# Mutating a minibinder against an HPt domain-containing protein

The target is an HPt domain-containing protein from Novosphingobium lindaniclasticum.

Target sequence: MVTEARDPFAAVRARFVDRLIDDRATLAKEDALSNDAAKVTAHRLAGLAGTLGYTEVSLAAKALEALLMDKGSVTPEAGEARDLLLEQIDLLLSQ

Starting binder sequence: SKEERKEEILKRLKHLFNYSGKMSEYNKIEKKVKKGEKLSEKEKEKIKKIFSEALGADDIESEFLEIMLKELN

Computed backbone of the complex, before any changes:
């Protein structure tokens, strides 16, 4: 009924934002890039954030994921990509 | 409106299929939905498979999938 006038994904977006806080903590850890946690988190963020319309988070997550898959874990480029992803997450959360 | 909701759903589905490298499959689904045709059970199973492989099946992802399939009927 009235729900047709609302964004059908509003509740899903809210739950995504709540989980994003935990995802940020995972990515910010000292050893995140040297284990699979960052790769798994980046993959999941790239897919879900992008599908929900959070384009900047998705693009940053894709960049990090690609660097972790291609070059292994800890490189200067992967560190920069992680920092950019954290920045995009912070911008989204500040809304 | 129902058409506006379908457009939002298609927009999200397009991104999913593009992320998964399956844009030719998305184009077929889009054409059918824009003609007002219902998706077959095989087409719905394709969406479920692509969604599951790309995003997993946690609570958030499962709810997202359910909403997408409901709105495309």
């Amino acid at each position: 009924m009235v729900t047709e006038a609302r964004d059908p994904f509003a509740a899903v977006r809210a739950r995504f934002v709540d989980r994003l806080i935990d995802d940020r903590a995972t990515l910010a850890k000292e050893d995140a890039l040297s284990n699979d946690a960052a790769k798994v988190t980046a993959h999941r963020l790239a897919g879900l954030a992008g599908t929900l319309g959070y384009t900047e988070v998705s693009l940053a997550a894709k960049a990090l994921e690609a660097l972790l898959m291609d070059k292994g874990s800890v490189t200067p480029e992967a560190g920069e990509a992680r920092d950019l992803l954290l920045e995009q997450i912070d911008l989204l959360l500040s809304q | 409106s129902k058409e506006e909701r379908k457009e939002e759903i298609l927009k999200r589905l397009k991104h999913l299929f593009n992320y998964s490298g399956k844009m030719s499959e998305y184009n077929k689904i889009e054409k059918k939905v824009k003609k007002g045709e219902k998706l077959s059970e095989k087409e719905k199973e394709k969406i479920k498979k692509i969604f599951s492989e790309a995003l997993g099946a946690d609570d958030i992802e499962s709810e997202f999938l359910e909403i997408m399939l409901k709105e495309l009927n």

All structures here are computer models, and effects on binding are predicted from them, not measured.

## The acidic patch and its neighbors

Are D58N and E71S together expected to enhance or reduce affinity? In the starting design, the first template, binder Asp58 forms a salt bridge with target Arg19, and Glu71 grazes target Pro8.

They are expected to reduce it. The mutant has no reliable modelled placement, though neutralizing Asp58 plausibly costs a useful attraction.

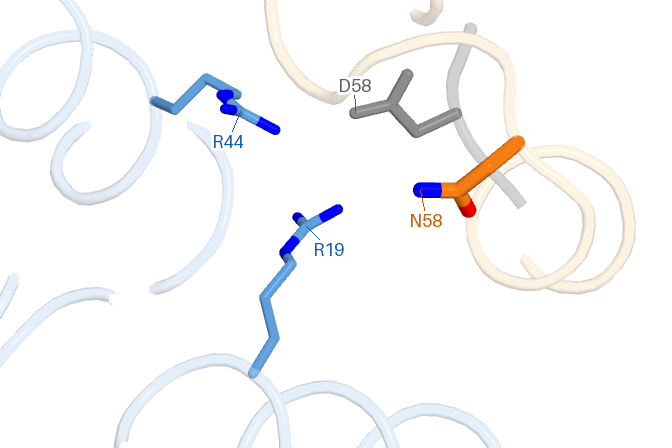
D58N near target Arg19 and Arg44, with the old side chain gray, the new one orange and target residues blue. In every panel, a dashed line is a polar contact in that particular model; the text goes by what most predictions agree on, which may be fewer bonds.

Do E61W and I67Y leave binding better or worse? Binder Glu61 pairs with target Arg19 and touches Leu48, while Ile67 rests on target Pro8 and Phe9.

Worse, by prediction. The new contacts are uncertain, so lost charge and added bulk are both possible causes.

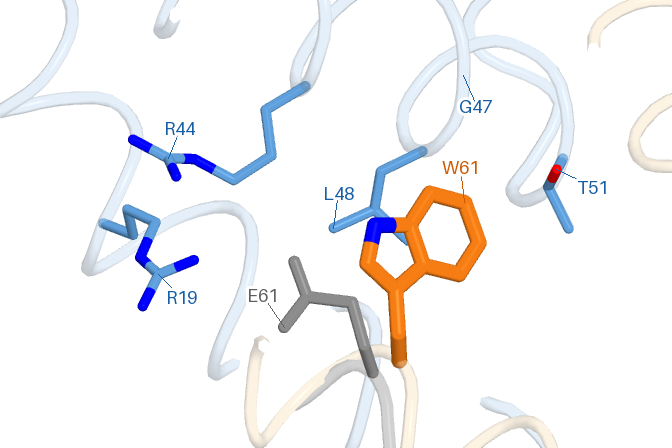
E61W near target Arg19, Arg44 and Leu48.

Are Y19I and D59K harmful or helpful to the complex? Binder Tyr19 hydrogen-bonds to target His43 and lies against Ala46, Gly47 and Lys62. Binder Asp59 hardly reaches target Arg15.

Harmful in the model, with no dependable placement. Isoleucine may replace a flat ring poorly, or the target's arginines may repel lysine.

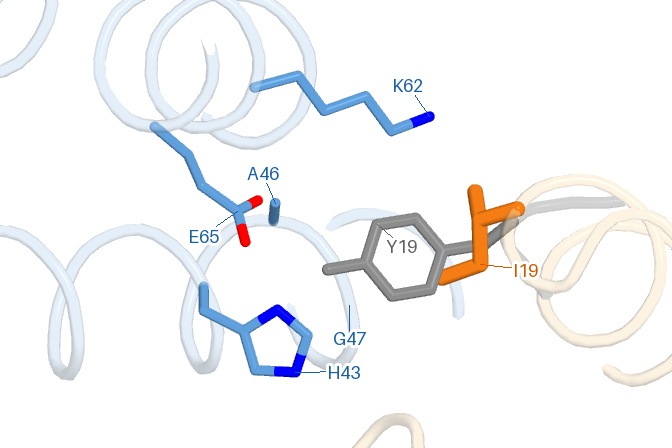
Y19I overlaid on the template's pose, near target His43, Ala46 and Lys62.

How do D58Q and D59Y affect binding? They replace the binder aspartates that pair with target Arg19 and brush target Arg15.

Negatively, as computed. The geometry is unresolved, but removing acids beside arginines probably weakens attraction.

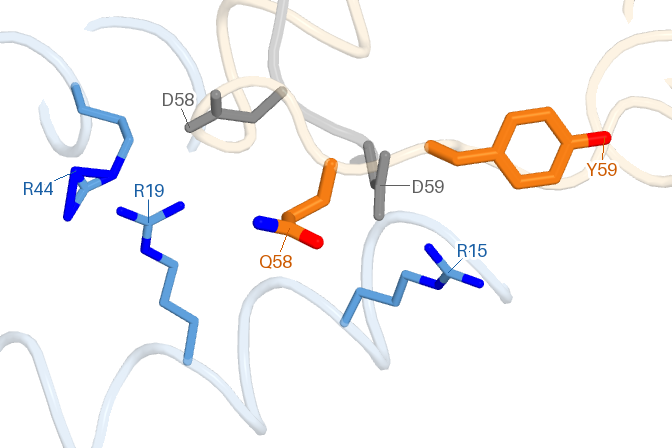
D58Q and D59Y near target Arg15, Arg19 and Arg44.

## The arginines of helix 1

True or false: R12Y with E61D would boost affinity? Binder Arg12 lies against target Phe9, Thr51 and Leu52 and hydrogen-bonds to the Leu52 backbone. Binder Glu61 pairs with target Arg19.

False; predicted affinity falls, and no clear binding mode emerges. Tyrosine may lose the backbone bond, or aspartate may be too short for the pairing.

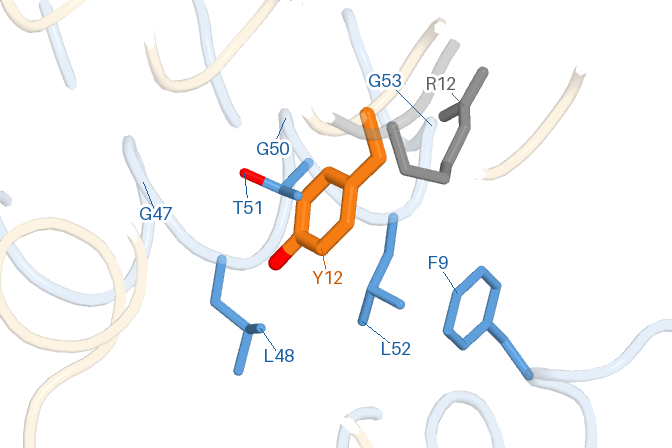
R12Y overlaid on the template's pose, near target Phe9, Thr51 and Leu52.

Should R5A and R12L enhance or reduce affinity? Binder Arg5 touches target Pro8, and the two arginines hydrogen-bond to the target backbone at Arg6 and Leu52, respectively.

A reduction is expected, with the new contacts uncertain. Neither new side chain can hydrogen-bond, which may outweigh removing a positive charge near target Arg13.

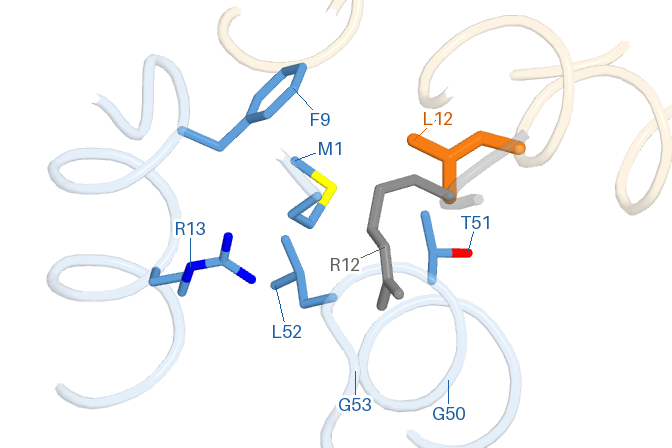
R12L near target Phe9, Arg13 and Leu52.

Is binding better or worse with R5M and L55V? Binder Arg5 meets target Arg6 and Pro8, and Leu55, in a binder loop, covers target Gly47 and Leu48.

It is predicted to be worse, with no trustworthy placement. Methionine lacks arginine's hydrogen-bond donors and valine lacks leucine's reach, and either could matter.

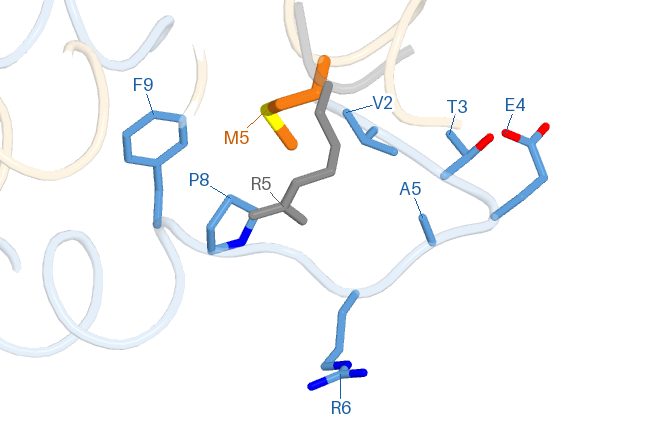
R5M near target Arg6, Pro8 and Phe9.

## Around target Gly47 and Thr51

Does Y19F alone harm or help the complex? It removes the hydroxyl from binder Tyr19, which hydrogen-bonds to target His43.

Neither; it is modelled as roughly neutral, so the starting design remains the template. The ring still meets target Ala46 and Gly47, suggesting that the hydrogen bonds are dispensable.

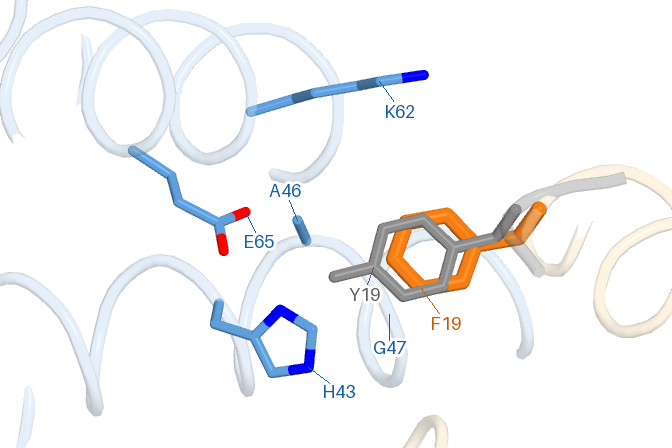
Y19F near target His43, Ala46 and Gly47.

What is the effect of H15F on binding? Binder His15, in helix 1, sits against target Gly50 and Thr51.

Positive, by prediction, and this mutant becomes the template. Phe15 touches the same residues, so its contacts do not explain the gain. Elsewhere, binder Asp58 gains a salt bridge to target Arg44, and Tyr19 loses its hydrogen bonds to target His43.

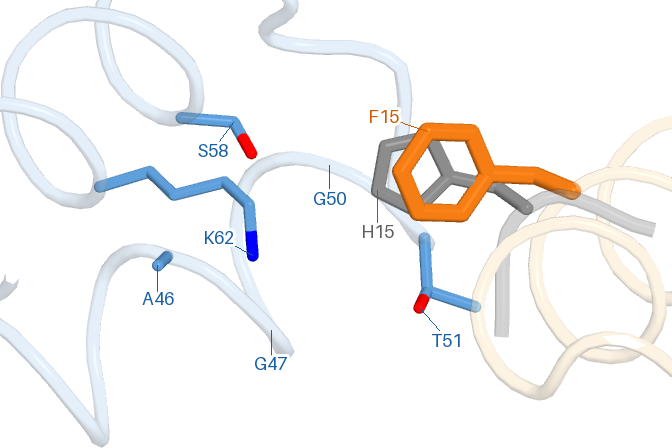
H15F near target Gly50 and Thr51.

## Helix 4 and the loop before it

True or false: E61D with E71V would raise affinity? Binder Glu61 contacts target Arg19 and Leu48, and Glu71 leans on target Pro8.

False; computed affinity drops steeply, and the placement is unreliable. Both mutants carrying Asp61 fare badly, hinting that length matters, though neither isolates it.

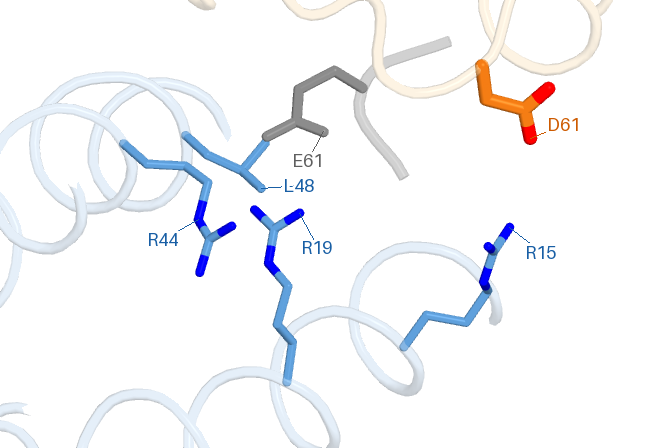
E61D overlaid on the template's pose, near target Arg19, Arg44 and Leu48.

Are G56P and I67V expected to be affinity-enhancing or affinity-reducing? Binder Gly56 has no lasting target contact, and Ile67 touches target Pro8 and Phe9.

They are expected to be enhancing, and both join the template. Pro56 settles against target Arg44, while Val67 keeps isoleucine's partners. Proline may also stiffen the loop, but the credit cannot be divided.

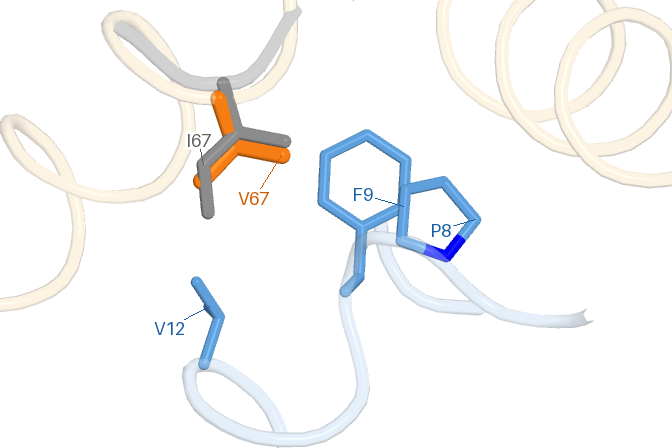
I67V near target Pro8, Phe9 and Val12.

Does a mutant with L55I and F64L hold the target more or less tightly than the template does? Binder Leu55 covers target Gly47 and Leu48, and Phe64 nestles among target Phe9, Val12, Thr51 and Leu52.

Neither; predicted binding looks about equal, and the template stays. Both replacements keep those partners, so similar hydrophobic shapes seem acceptable. Binder Asp59 takes over from Glu61 in pairing with target Arg19.

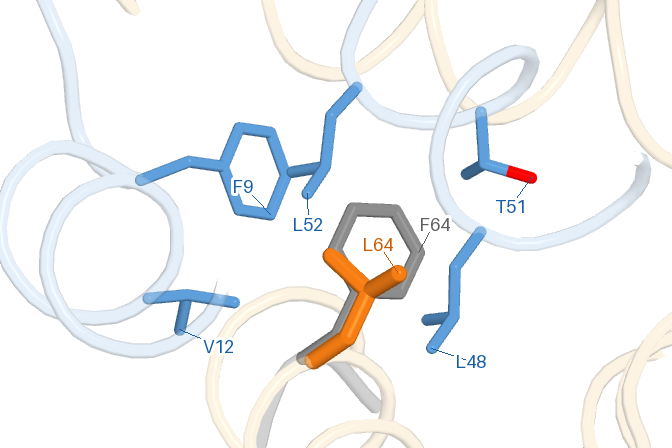
F64L near target Phe9, Val12 and Leu52.

## Charges around the hydrophobic center

Are R5E and E61F harmful or helpful? Binder Arg5 now hydrogen-bonds to the backbone of target Glu4 and touches Ala5, Arg6 and Pro8. Binder Glu61 meets target Arg19 and Leu48.

Harmful, as modelled. Glu5 pairs with target Arg6 but loses arginine's other contacts, and Phe61 keeps only target Leu48. The new pairing apparently cannot cover the losses.

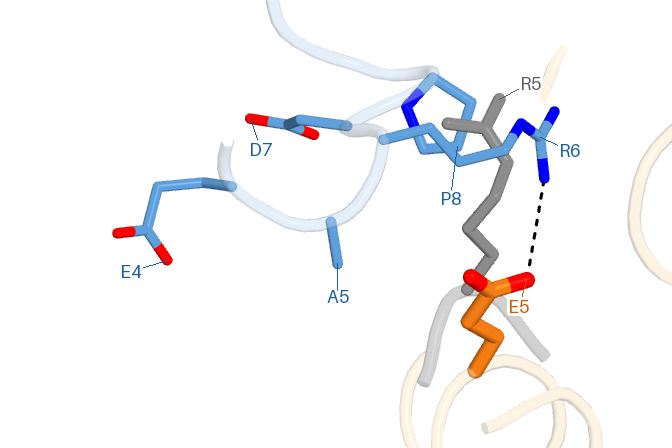
R5E near target Glu4, Arg6 and Pro8.

What effect does E8M have on binding? Binder Glu8, in helix 1, pairs with target Arg13, touches Pro8 and Phe9, and sits near the target's like-charged Asp7.

Negative, and the predicted loss is large. Met8 touches target Asp7 and Pro8 but cannot form the salt bridge, which likely matters more than any repulsion from Asp7.

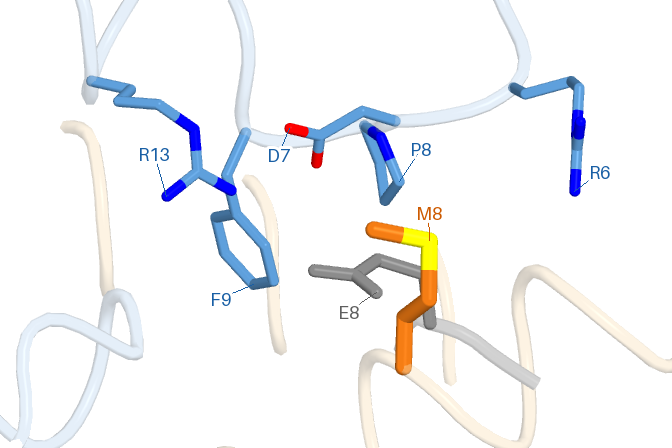
E8M near target Asp7, Pro8 and Arg13.

True or false: E61R with F64R would boost affinity? Binder Glu61 pairs with target Arg19, and Phe64 covers the nonpolar patch around target Val12 and Leu52.

False; predicted affinity falls sharply, with no credible placement. Arg61 probably faces a like charge, while Arg64 would bring charge into oily surroundings.

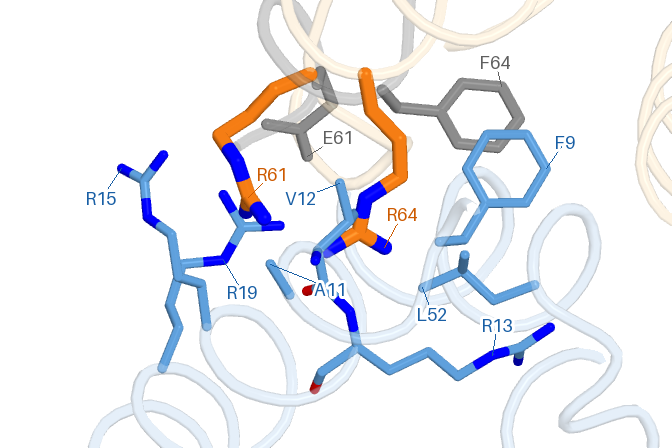
E61R and F64R overlaid on the template's pose, near target Phe9, Val12 and Arg19.

## The uncharged contacts of helix 1

Is F15Q expected to enhance or reduce affinity? Binder Phe15 rests on target Gly50 and Thr51.

It is expected to enhance it, and Gln15 enters the template. Glutamine keeps only target Thr51, while binder Tyr19 regains target Gly47. A ring seems unnecessary here, though the contacts leave the gain largely unexplained.

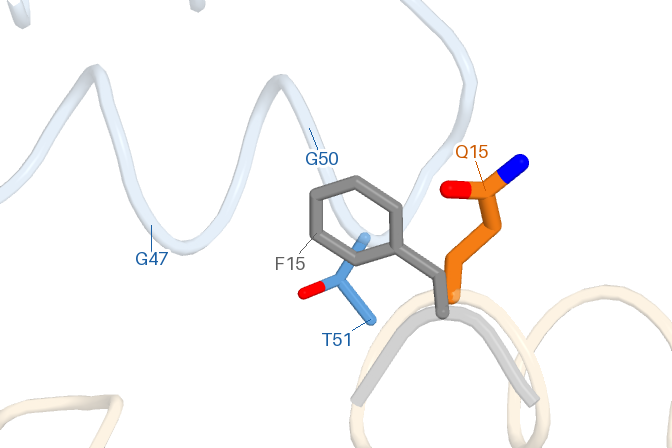
F15Q near target Gly47, Gly50 and Thr51.

Do I9T and Y19F leave binding better or worse? Binder Ile9 touches target Pro8 and Phe9, and Tyr19 lies against target Ala46, Gly47 and Lys62.

Better, by prediction, and both are kept. Thr9 retains target Phe9, Phe19 only skims target Gly47 and Lys62, and binder Ser1 gains a backbone hydrogen bond with target Ala5. Y19F alone is neutral on the starting template, which points toward Thr9, but the changed background leaves that open.

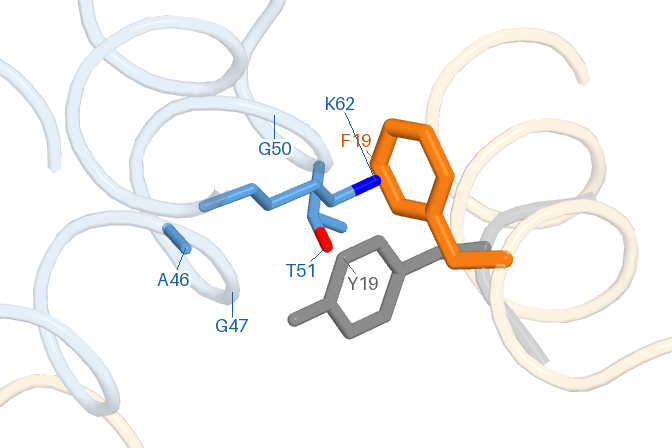
Y19F near target Ala46, Gly47 and Lys62.

## The whole interface

The best design carries I9T, H15Q, Y19F, G56P and I67V. Its interface is modelled with confidence, and it is predicted to bind far better than the start.

Final sequence: SKEERKEETLKRLKQLFNFSGKMSEYNKIEKKVKKGEKLSEKEKEKIKKIFSEALPADDIESEFLEVMLKELN

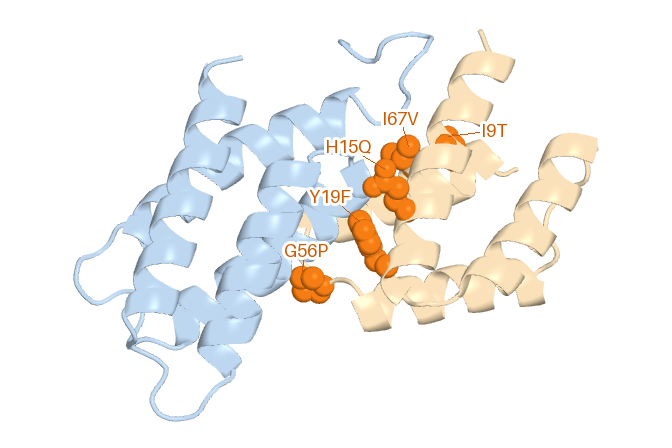
The final complex, with the target pale blue, the binder pale orange and the mutated side chains as orange spheres.

The predictions favor a hydrophobic center ringed by matched charges. Binder position 64 suits phenylalanine or leucine against target Phe9, Val12 and Leu52, with binder Val67 and Met68 also covering Phe9. Position 55 suits leucine or isoleucine over target Gly47 and Leu48, with proline beside it at 56.

Around that center, binder Glu8 pairs with target Arg13, and binder Asp58, Glu61 and Glu63 pair with target Arg44, Arg19 and Arg15, respectively. The models also favor keeping binder Arg5 and Arg12, with threonine at 9, glutamine at 15 and an aromatic ring at 19.

The clearest change to avoid is losing the acid at binder position 8. On the less direct evidence of paired mutations, the predictions also disfavor neutralizing Asp58, replacing Glu61 even with aspartate, and putting arginine at 64.